# Editing a nanobody against a PRC-barrel protein

The target is a PRC-barrel domain-containing protein from a Euryarchaeota archaeon.

Target sequence: MRELQRRWRNTIRIDEKLYAPDELRDRAVLDNDGADIGNVIGLVKLKRTYKGLVIRPHFRMKTKYNLPETIIVPVGQLSRTTARLDEIILKCSAKRLTTLPSYLKLNSNDVSFDDE

Starting nanobody, numbered sequentially along the chain: QVQLVESGGGLVQAGGSLRLSCAASGNISDLKTMGWYRQTPGSQRELVATIAALGGTFAGNTNYVDSVKGRFTISGDNAKNTVYLQMSSLKPEDTAVYYCNLLNWDWDKADPDDYWGQGTQVTVSS

Predicted complex (target, then binder):
């Protein structure tokens, strides 16, 4: 029970699957039209729970959509993974990423918030 | 269940300054984007400036429309759930109704809740 409870706390649900944080690193991220946005470079942890991904967009995507160097994508934006390559598909388009509270040049791939 | 209250508009001569304030109350997330839009009659609302908060600070990304860069500064006070727009070197073309906006994000949802203030008139005379 304790080990199973630790697994739930230390995983990210995407659709029907649970992923350990290390399983998501470097995975490709696609928008809802299949456009290749970039790759997962880190995770967002809030109060001991994983709540988001840190994404580095490809240079062409940064130029095309005026995206920042890194994007924080909440888990609520994660739709599913592809069957063969386990690419992560978002619920939104690349253009909509500019409205997320993403942002800035974090000098760390992982982000953690320990609010009381 | 969020309310936004703008203040600080008014009449000012060209070259002058104004500071707009927007105070948010209600159930406000630590994951939010606040900002200012403006509108003249017959036009759509135009983004002026936004500021993002992440982890409970307004130290996140800022964004400005090109026409106000170097003249306007957006800032925030997260303890008061308040954002400010410092407008300097005002021009007659800055005359508009200025609206405060809040995007109230949830980590577990796809879409934020979107809230608007009532608007405050800024008039810049020649």
């Amino acid at each position: 029970m304790r080990e199973l409870q630790r697994r739930w706390r230390n995983t990210i649900r995407i659709d029907e699957k649970l992923y350990a944080p290390d399983e998501l690193r470097d995975r490709a991220v696609l928008d809802n039209d299949g456009a290749d946005i970039g790759n997962v470079i880190g995770l967002v942890k809030l109060k001991r729970t994983y709540k988001g991904l840190v994404i580095r967009p490809h240079f062409r995507m940064k130029t095309k959509y005026n995206l920042p160097e890194t994007i924080i994508v909440p888990v609520g934006q994660l739709s599913r993974t592809t069957a063969r390559l386990d690419e992560i598909i978002l619920k939104c388009s690349a253009k909509r990423l500019t409205t997320l509270p993403s942002y800035l040049k974090l000098n760390s791939n992982d982000v953690s918030f320990d609010d009381e | 269940q969020v309310q936004l209250v703008e203040s600080g508009g008014g009449l000012v001569q060209a070259g002058g300054s104004l500071r707009l304030s927007c105070a948010a109350s209600g159930n406000i997330s630590d994951l939010k984007t606040m900002g200012w839009y403006r509108q003249t009659p017959g036009s759509q609302r135009e983004l002026v400036a936004t500021i993002a908060a992440l982890g409970g600070t307004f130290a996140g990304n800022t964004n400005y429309v090109d026409s106000v860069k170097g003249r306007f500064t957006i800032s925030g006070d997260n303890a008061k759930n308040t954002v400010y727009l410092q407008m300097s070197s005002l021009k007659p073309e800055d005359t508009a109704v200025y609206y405060c906006n809040l995007l109230n994000w949830d980590w577990d949802k796809a879409d934020p809740d979107d809230y608007w203030g009532q608007g405050t008139q800024v008039t810049v005379s020649s």

All structures and outcomes here are computed predictions rather than measurements, and real binding may differ.

## Step 1

Problem: After L to W at position 31, D to Y at 106 and W to Y at 107, does the binder bind more or less avidly?

Solution: Less avidly, the prediction says, and the variant cannot be placed reliably. In the starting design, our reference, CDR1's L31 rests on target P74 and P101, while CDR3's D106 only grazes P74. Binder W107 lies against target V44, L46, K51, I72 and P74, and its backbone hydrogen-bonds to that of V75 and G76. Tyrosine may cover this largely hydrophobic patch less well, though any of the edits could be responsible.

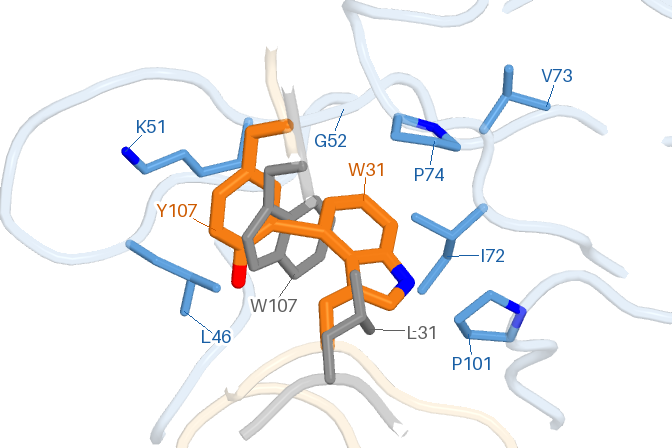
W to Y at 107 and L to W at 31 near target L46, I72, P74 and P101, with old side chains gray, new ones orange and target residues blue. These views use one predicted model apiece and draw its polar contacts as dashes; the description keeps to bonds found in a majority of the models.

## Step 2

Problem: Would L to A at position 54, T to S at 57 and W to F at 107 strengthen the binder's grip?

Solution: No, the predicted grip weakens, and no dependable pose emerges. In the reference's CDR2, L54 leans on target F113 and T57 makes no lasting contact. Shrinking both L54 and W107 plausibly removes useful hydrophobic surface.

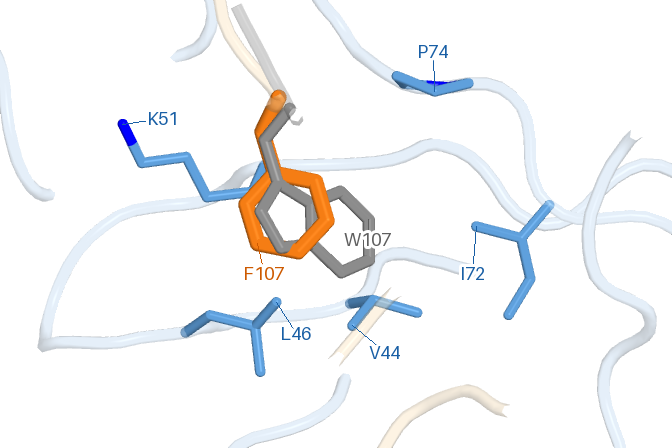
W to F at 107 among target V44, L46, K51, I72 and P74.

## Step 3

Problem: Will A to S at position 53 let the binder engage the target more strongly?

Solution: No, about as strongly in the model. Neither side chain at this CDR2 position keeps hold of the target, so the added hydroxyl has no evident partner there. The starting design remains the reference.

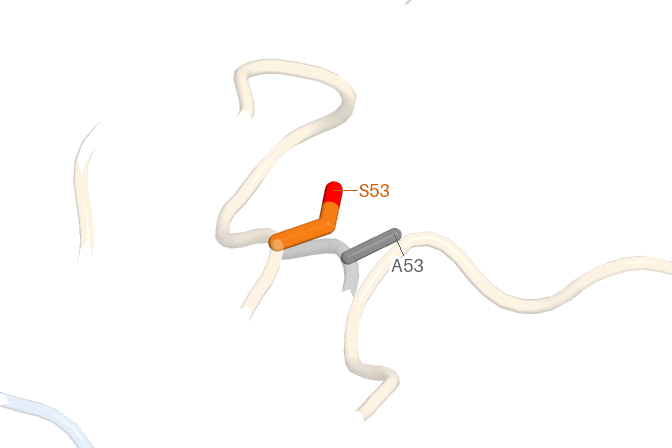
A to S at 53, with no target residue near enough to draw.

## Step 4

Problem: Is the variant with L to Y at position 54 and W to Q at 105 predicted to improve on the reference?

Solution: Yes, an improvement, and it becomes the reference. Binder Y54 leaves target F113 and spreads its larger ring across V44, I72, L106 and D110. In CDR3, W105 lay on target T99, L100 and P101, whereas the slimmer Q105 sits against P74 and P101.

Elsewhere, binder L103 gains packing on target P101, and binder A110 on Q77 and K91. Binder A52 loses P101, and binder D108 loses its salt bridge to target K51. Either edit could drive this rearrangement.

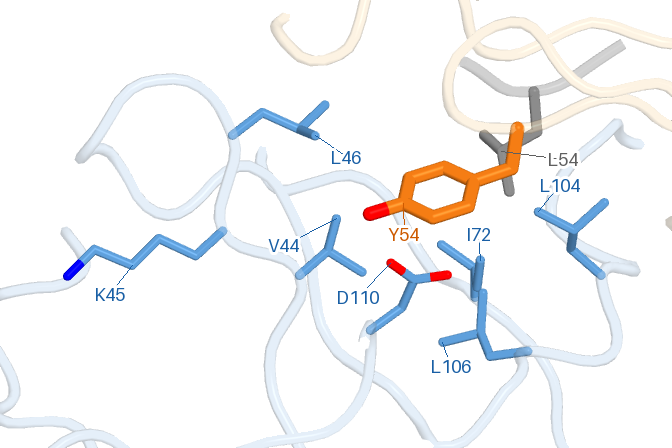
L to Y at 54 near target V44, I72, L106 and D110.

## Step 5

Problem: After D to K at position 30, Y to L at 54 and D to Y at 111, is binding more or less avid?

Solution: More avid, the model suggests, and all these edits carry forward. In CDR1, D30 merely brushed target L46; K30 reaches F113 and E116, where an acidic stretch should welcome a positive charge. The restored L54 keeps target I72 and exchanges the tyrosine's other partners for L104, V111 and F113.

In CDR3, position 111 trades a salt bridge with target R96 for packing on C92, R96 and L100, a mixed surface that suits tyrosine. Binder D108 regains its bridge to K51, while the new L103 contact and A110's contact with K91 fade. No edit can be credited alone.

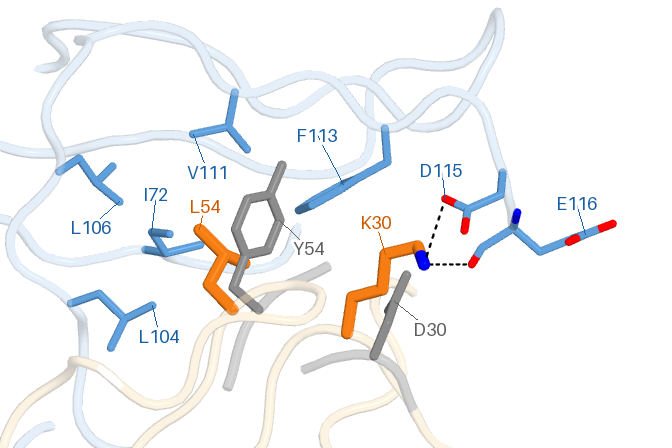
Y to L at 54 and D to K at 30 near target I72, V111, F113 and E116.

## Step 6

Problem: Would L to F at position 54, G to T at 55 and A to L at 110 tighten the grip?

Solution: No, the computed grip is far weaker, and the binder's placement becomes uncertain. In the reference, L54 nestles among hydrophobic target residues, G55 skims target F113, and A110 sits against target Q77 with a backbone hydrogen bond. Every edit adds bulk, so crowding is possible, although position 54 has already accommodated tyrosine.

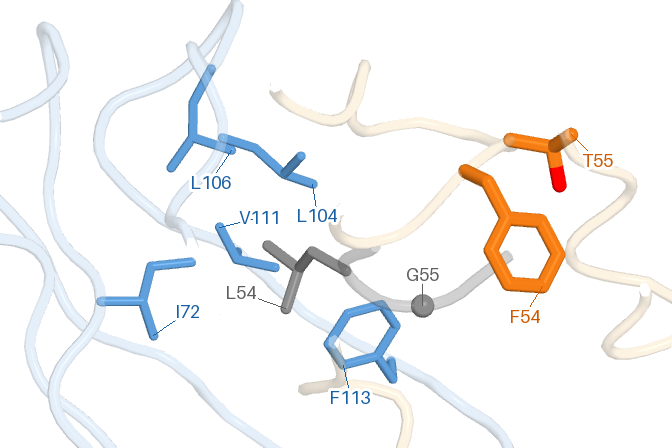
L to F at 54 and G to T at 55, laid onto the reference pose near target I72, L104, V111 and F113.

## Step 7

Problem: Will K to R at position 32 and L to G at 103 make the binder engage more strongly?

Solution: No, much less strongly by prediction, with no trustworthy pose. CDR1's K32 lightly touches target P101, and CDR3's L103 grazes T99 and P101. Such faint contacts do not explain the loss. Glycine may loosen CDR3, but that is conjecture.

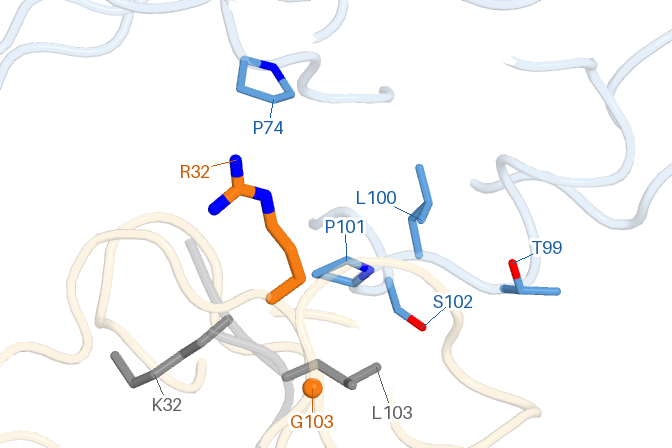
K to R at 32 and L to G at 103, laid onto the reference pose near target T99, L100 and P101.

## Step 8

Problem: Is the variant with L to F at position 54 and W to Y at 107 expected to beat the reference?

Solution: No, it falls far behind, and the model cannot settle on a binding position. The edits disturb both L54's hydrophobic seat and W107's fit against target V44, K51, G52, I72 and P74. Every replacement of W107 so far has fared poorly, which suggests its broad ring matters, though it has always changed alongside something else.

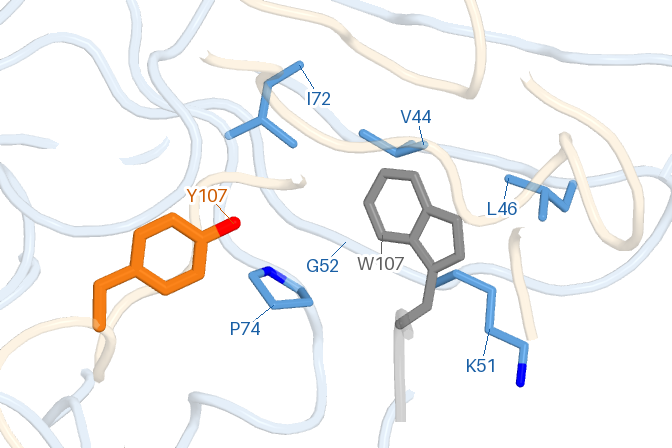
W to Y at 107, laid onto the reference pose near target V44, K51, I72 and P74.

## Step 9

Problem: After A to S at position 53 in the current reference, does the binder bind more or less avidly?

Solution: More avidly, according to the prediction, so S53 joins the reference. Binder A53 just brushed target L104, and S53 has no persistent target contact, so the contacts do not explain the gain. The same edit was neutral in step 3, so its value may depend on the surrounding sequence.

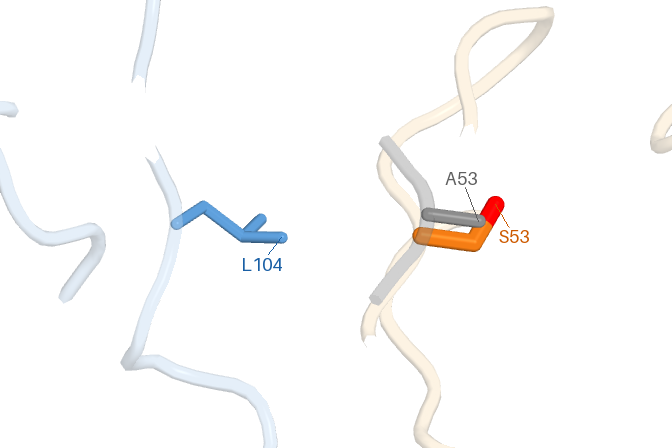
A to S at 53 near target L104.

## Step 10

Problem: Would G to N at position 56 and A to Y at 59 strengthen the grip?

Solution: No, predicted binding stays roughly where it was, and neither edit is kept. Binder position 56 stays clear of the target either way. In the same CDR2 loop, A59 skimmed target L104 and K105, while Y59 rests on L104. An added contact need not bring a gain.

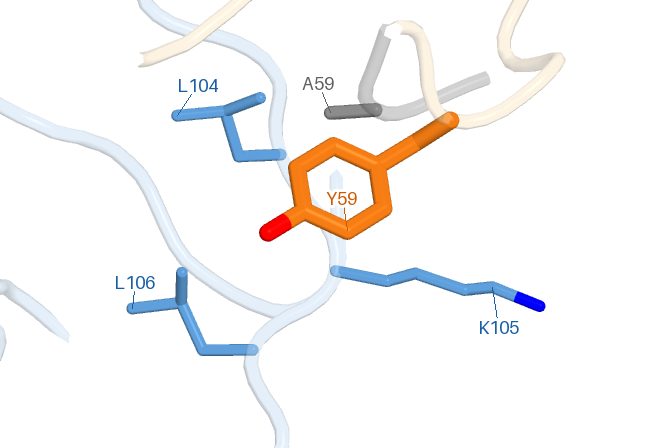
A to Y at 59 near target L104, K105 and L106.

## Step 11

Problem: Will K to R at position 30, L to F at 31 and D to K at 108 let the binder engage more strongly?

Solution: No, far less strongly in the model, which finds no convincing pose. In the reference, K30 lies on target F113 and forms a salt bridge with D115, L31 fits against target I72 and P101, and D108 pairs with target K51. Arginine preserves the charge at 30, but lysine at 108 would face another lysine. Repulsion is a plausible cause, as is crowding by F31.

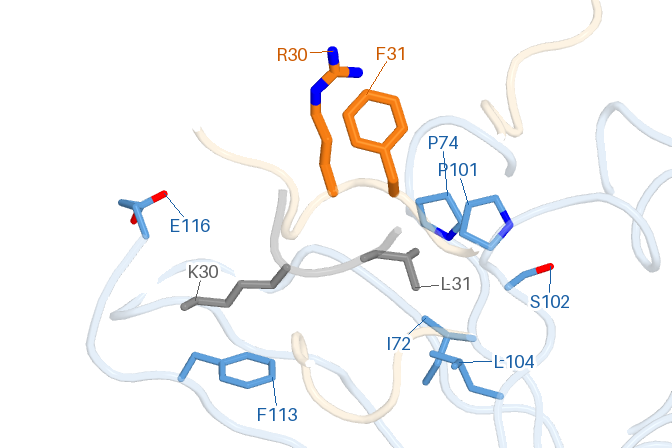
L to F at 31 and K to R at 30, laid onto the reference pose near target I72, P101, F113 and E116.

## Step 12

Problem: Is the variant with D to N at position 108, Y to Q at 111 and P to L at 112 predicted to be an improvement?

Solution: No, it is a large setback, and its pose is unreliable. These CDR3 edits remove the charge facing target K51, the ring covering C92, R96 and L100, and the rigid proline resting on L100 and P101. Any of those losses could matter.

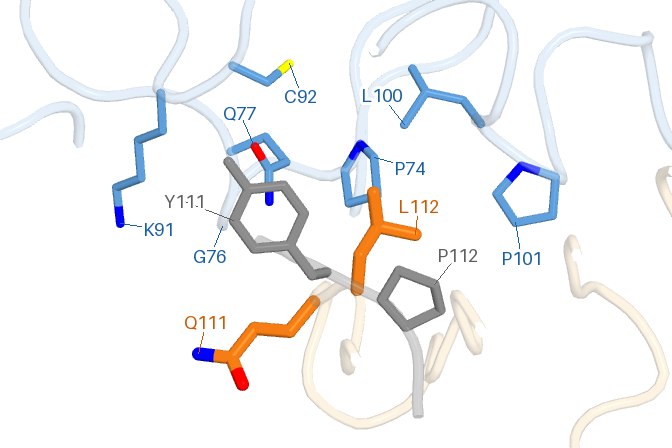
P to L at 112 and Y to Q at 111 near target C92, L100 and P101.

## Step 13

Problem: After K to D at position 30, A to G at 52 and Q to W at 105, is binding more or less avid?

Solution: Much less avid, as computed, and the binder shifts. D30 gives up target F113 and the D115 salt bridge, and only grazes L46. G52 loses alanine's light touch on target Y103, and W105 keeps target P74 but swaps P101 for L100.

Binder L31 also loses I72 and P101, and L54 loses F113, although framework N61 gains target K105. The result is consistent with K30 or Q105 contributing to the earlier gains, without separating them from the edit at 52.

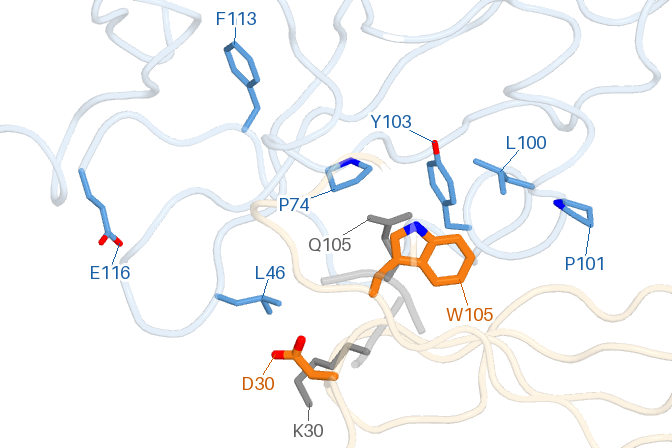
Q to W at 105 and K to D at 30 near target P74, L100, P101 and F113.

## Step 14

Problem: Would A to Y at position 59, on its own, strengthen the grip?

Solution: No, modelled binding is about the same, and the reference stands. Binder A59 brushes target L104 and K105, while this time Y59 holds no stable contact. A large ring seems tolerated here without being useful.

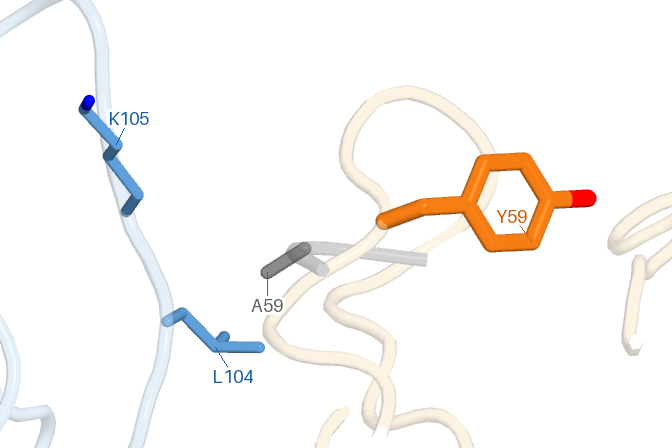
A to Y at 59 near target L104 and K105.

## Step 15

Problem: Will A to G at position 110 let the binder engage more strongly?

Solution: No, predicted engagement is far weaker. Binder G110 keeps the backbone hydrogen bond to target Q77 but no longer packs against it. Binder W107 also loses target G52 and its backbone bond to V75, and binder Y111 loses C92. This lone edit suggests that alanine's methyl group, or its stiffer backbone, helps hold CDR3 in place.

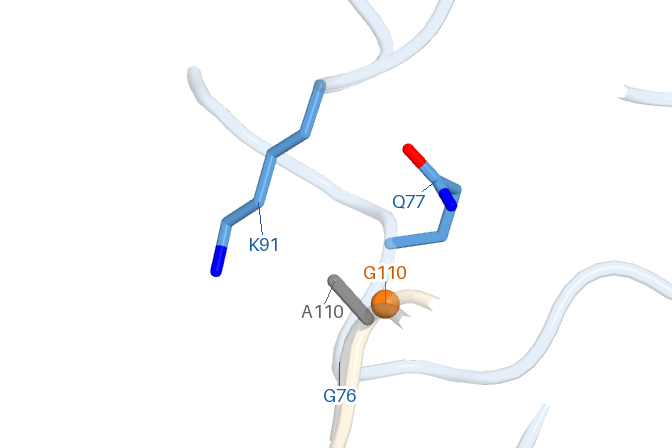
A to G at 110 near target G76, Q77 and K91.

## What this target wants from a binder

The best design comes from step 9 and is predicted to be far better than the start, with a confidently modelled interface. It carries D to K at 30, A to S at 53, W to Q at 105 and D to Y at 111.

Final sequence: QVQLVESGGGLVQAGGSLRLSCAASGNISKLKTMGWYRQTPGSQRELVATIASLGGTFAGNTNYVDSVKGRFTISGDNAKNTVYLQMSSLKPEDTAVYYCNLLNQDWDKAYPDDYWGQGTQVTVSS

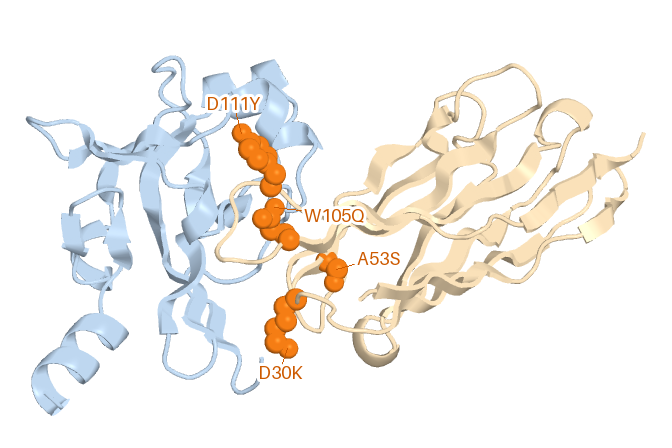
The final complex, with the target pale blue, the binder pale orange and side chains that differ from the start as orange spheres.

The predictions favor an interface built around CDR3. Tryptophan at 107 covers the target's strand surface around V44, L46, I72 and P74, and bonds through its backbone to V75 and G76. Alanine at 110 fits against target Q77, tyrosine at 111 covers C92, R96 and L100, and Q105 and P112 meet target P101.

Around this core, they favor leucines at binder positions 31 and 54, both on target I72, and complementary charges: binder K30 for target D115, and binder D108 for target K51. Serine at 53 helps in the later design for reasons the contacts leave open.

The clearest thing to avoid is glycine at 110. Smaller rings at 107, loss of the negative charge at 108, extra bulk at 31 and glycine at 103 are also disfavored, though each appears only alongside other edits.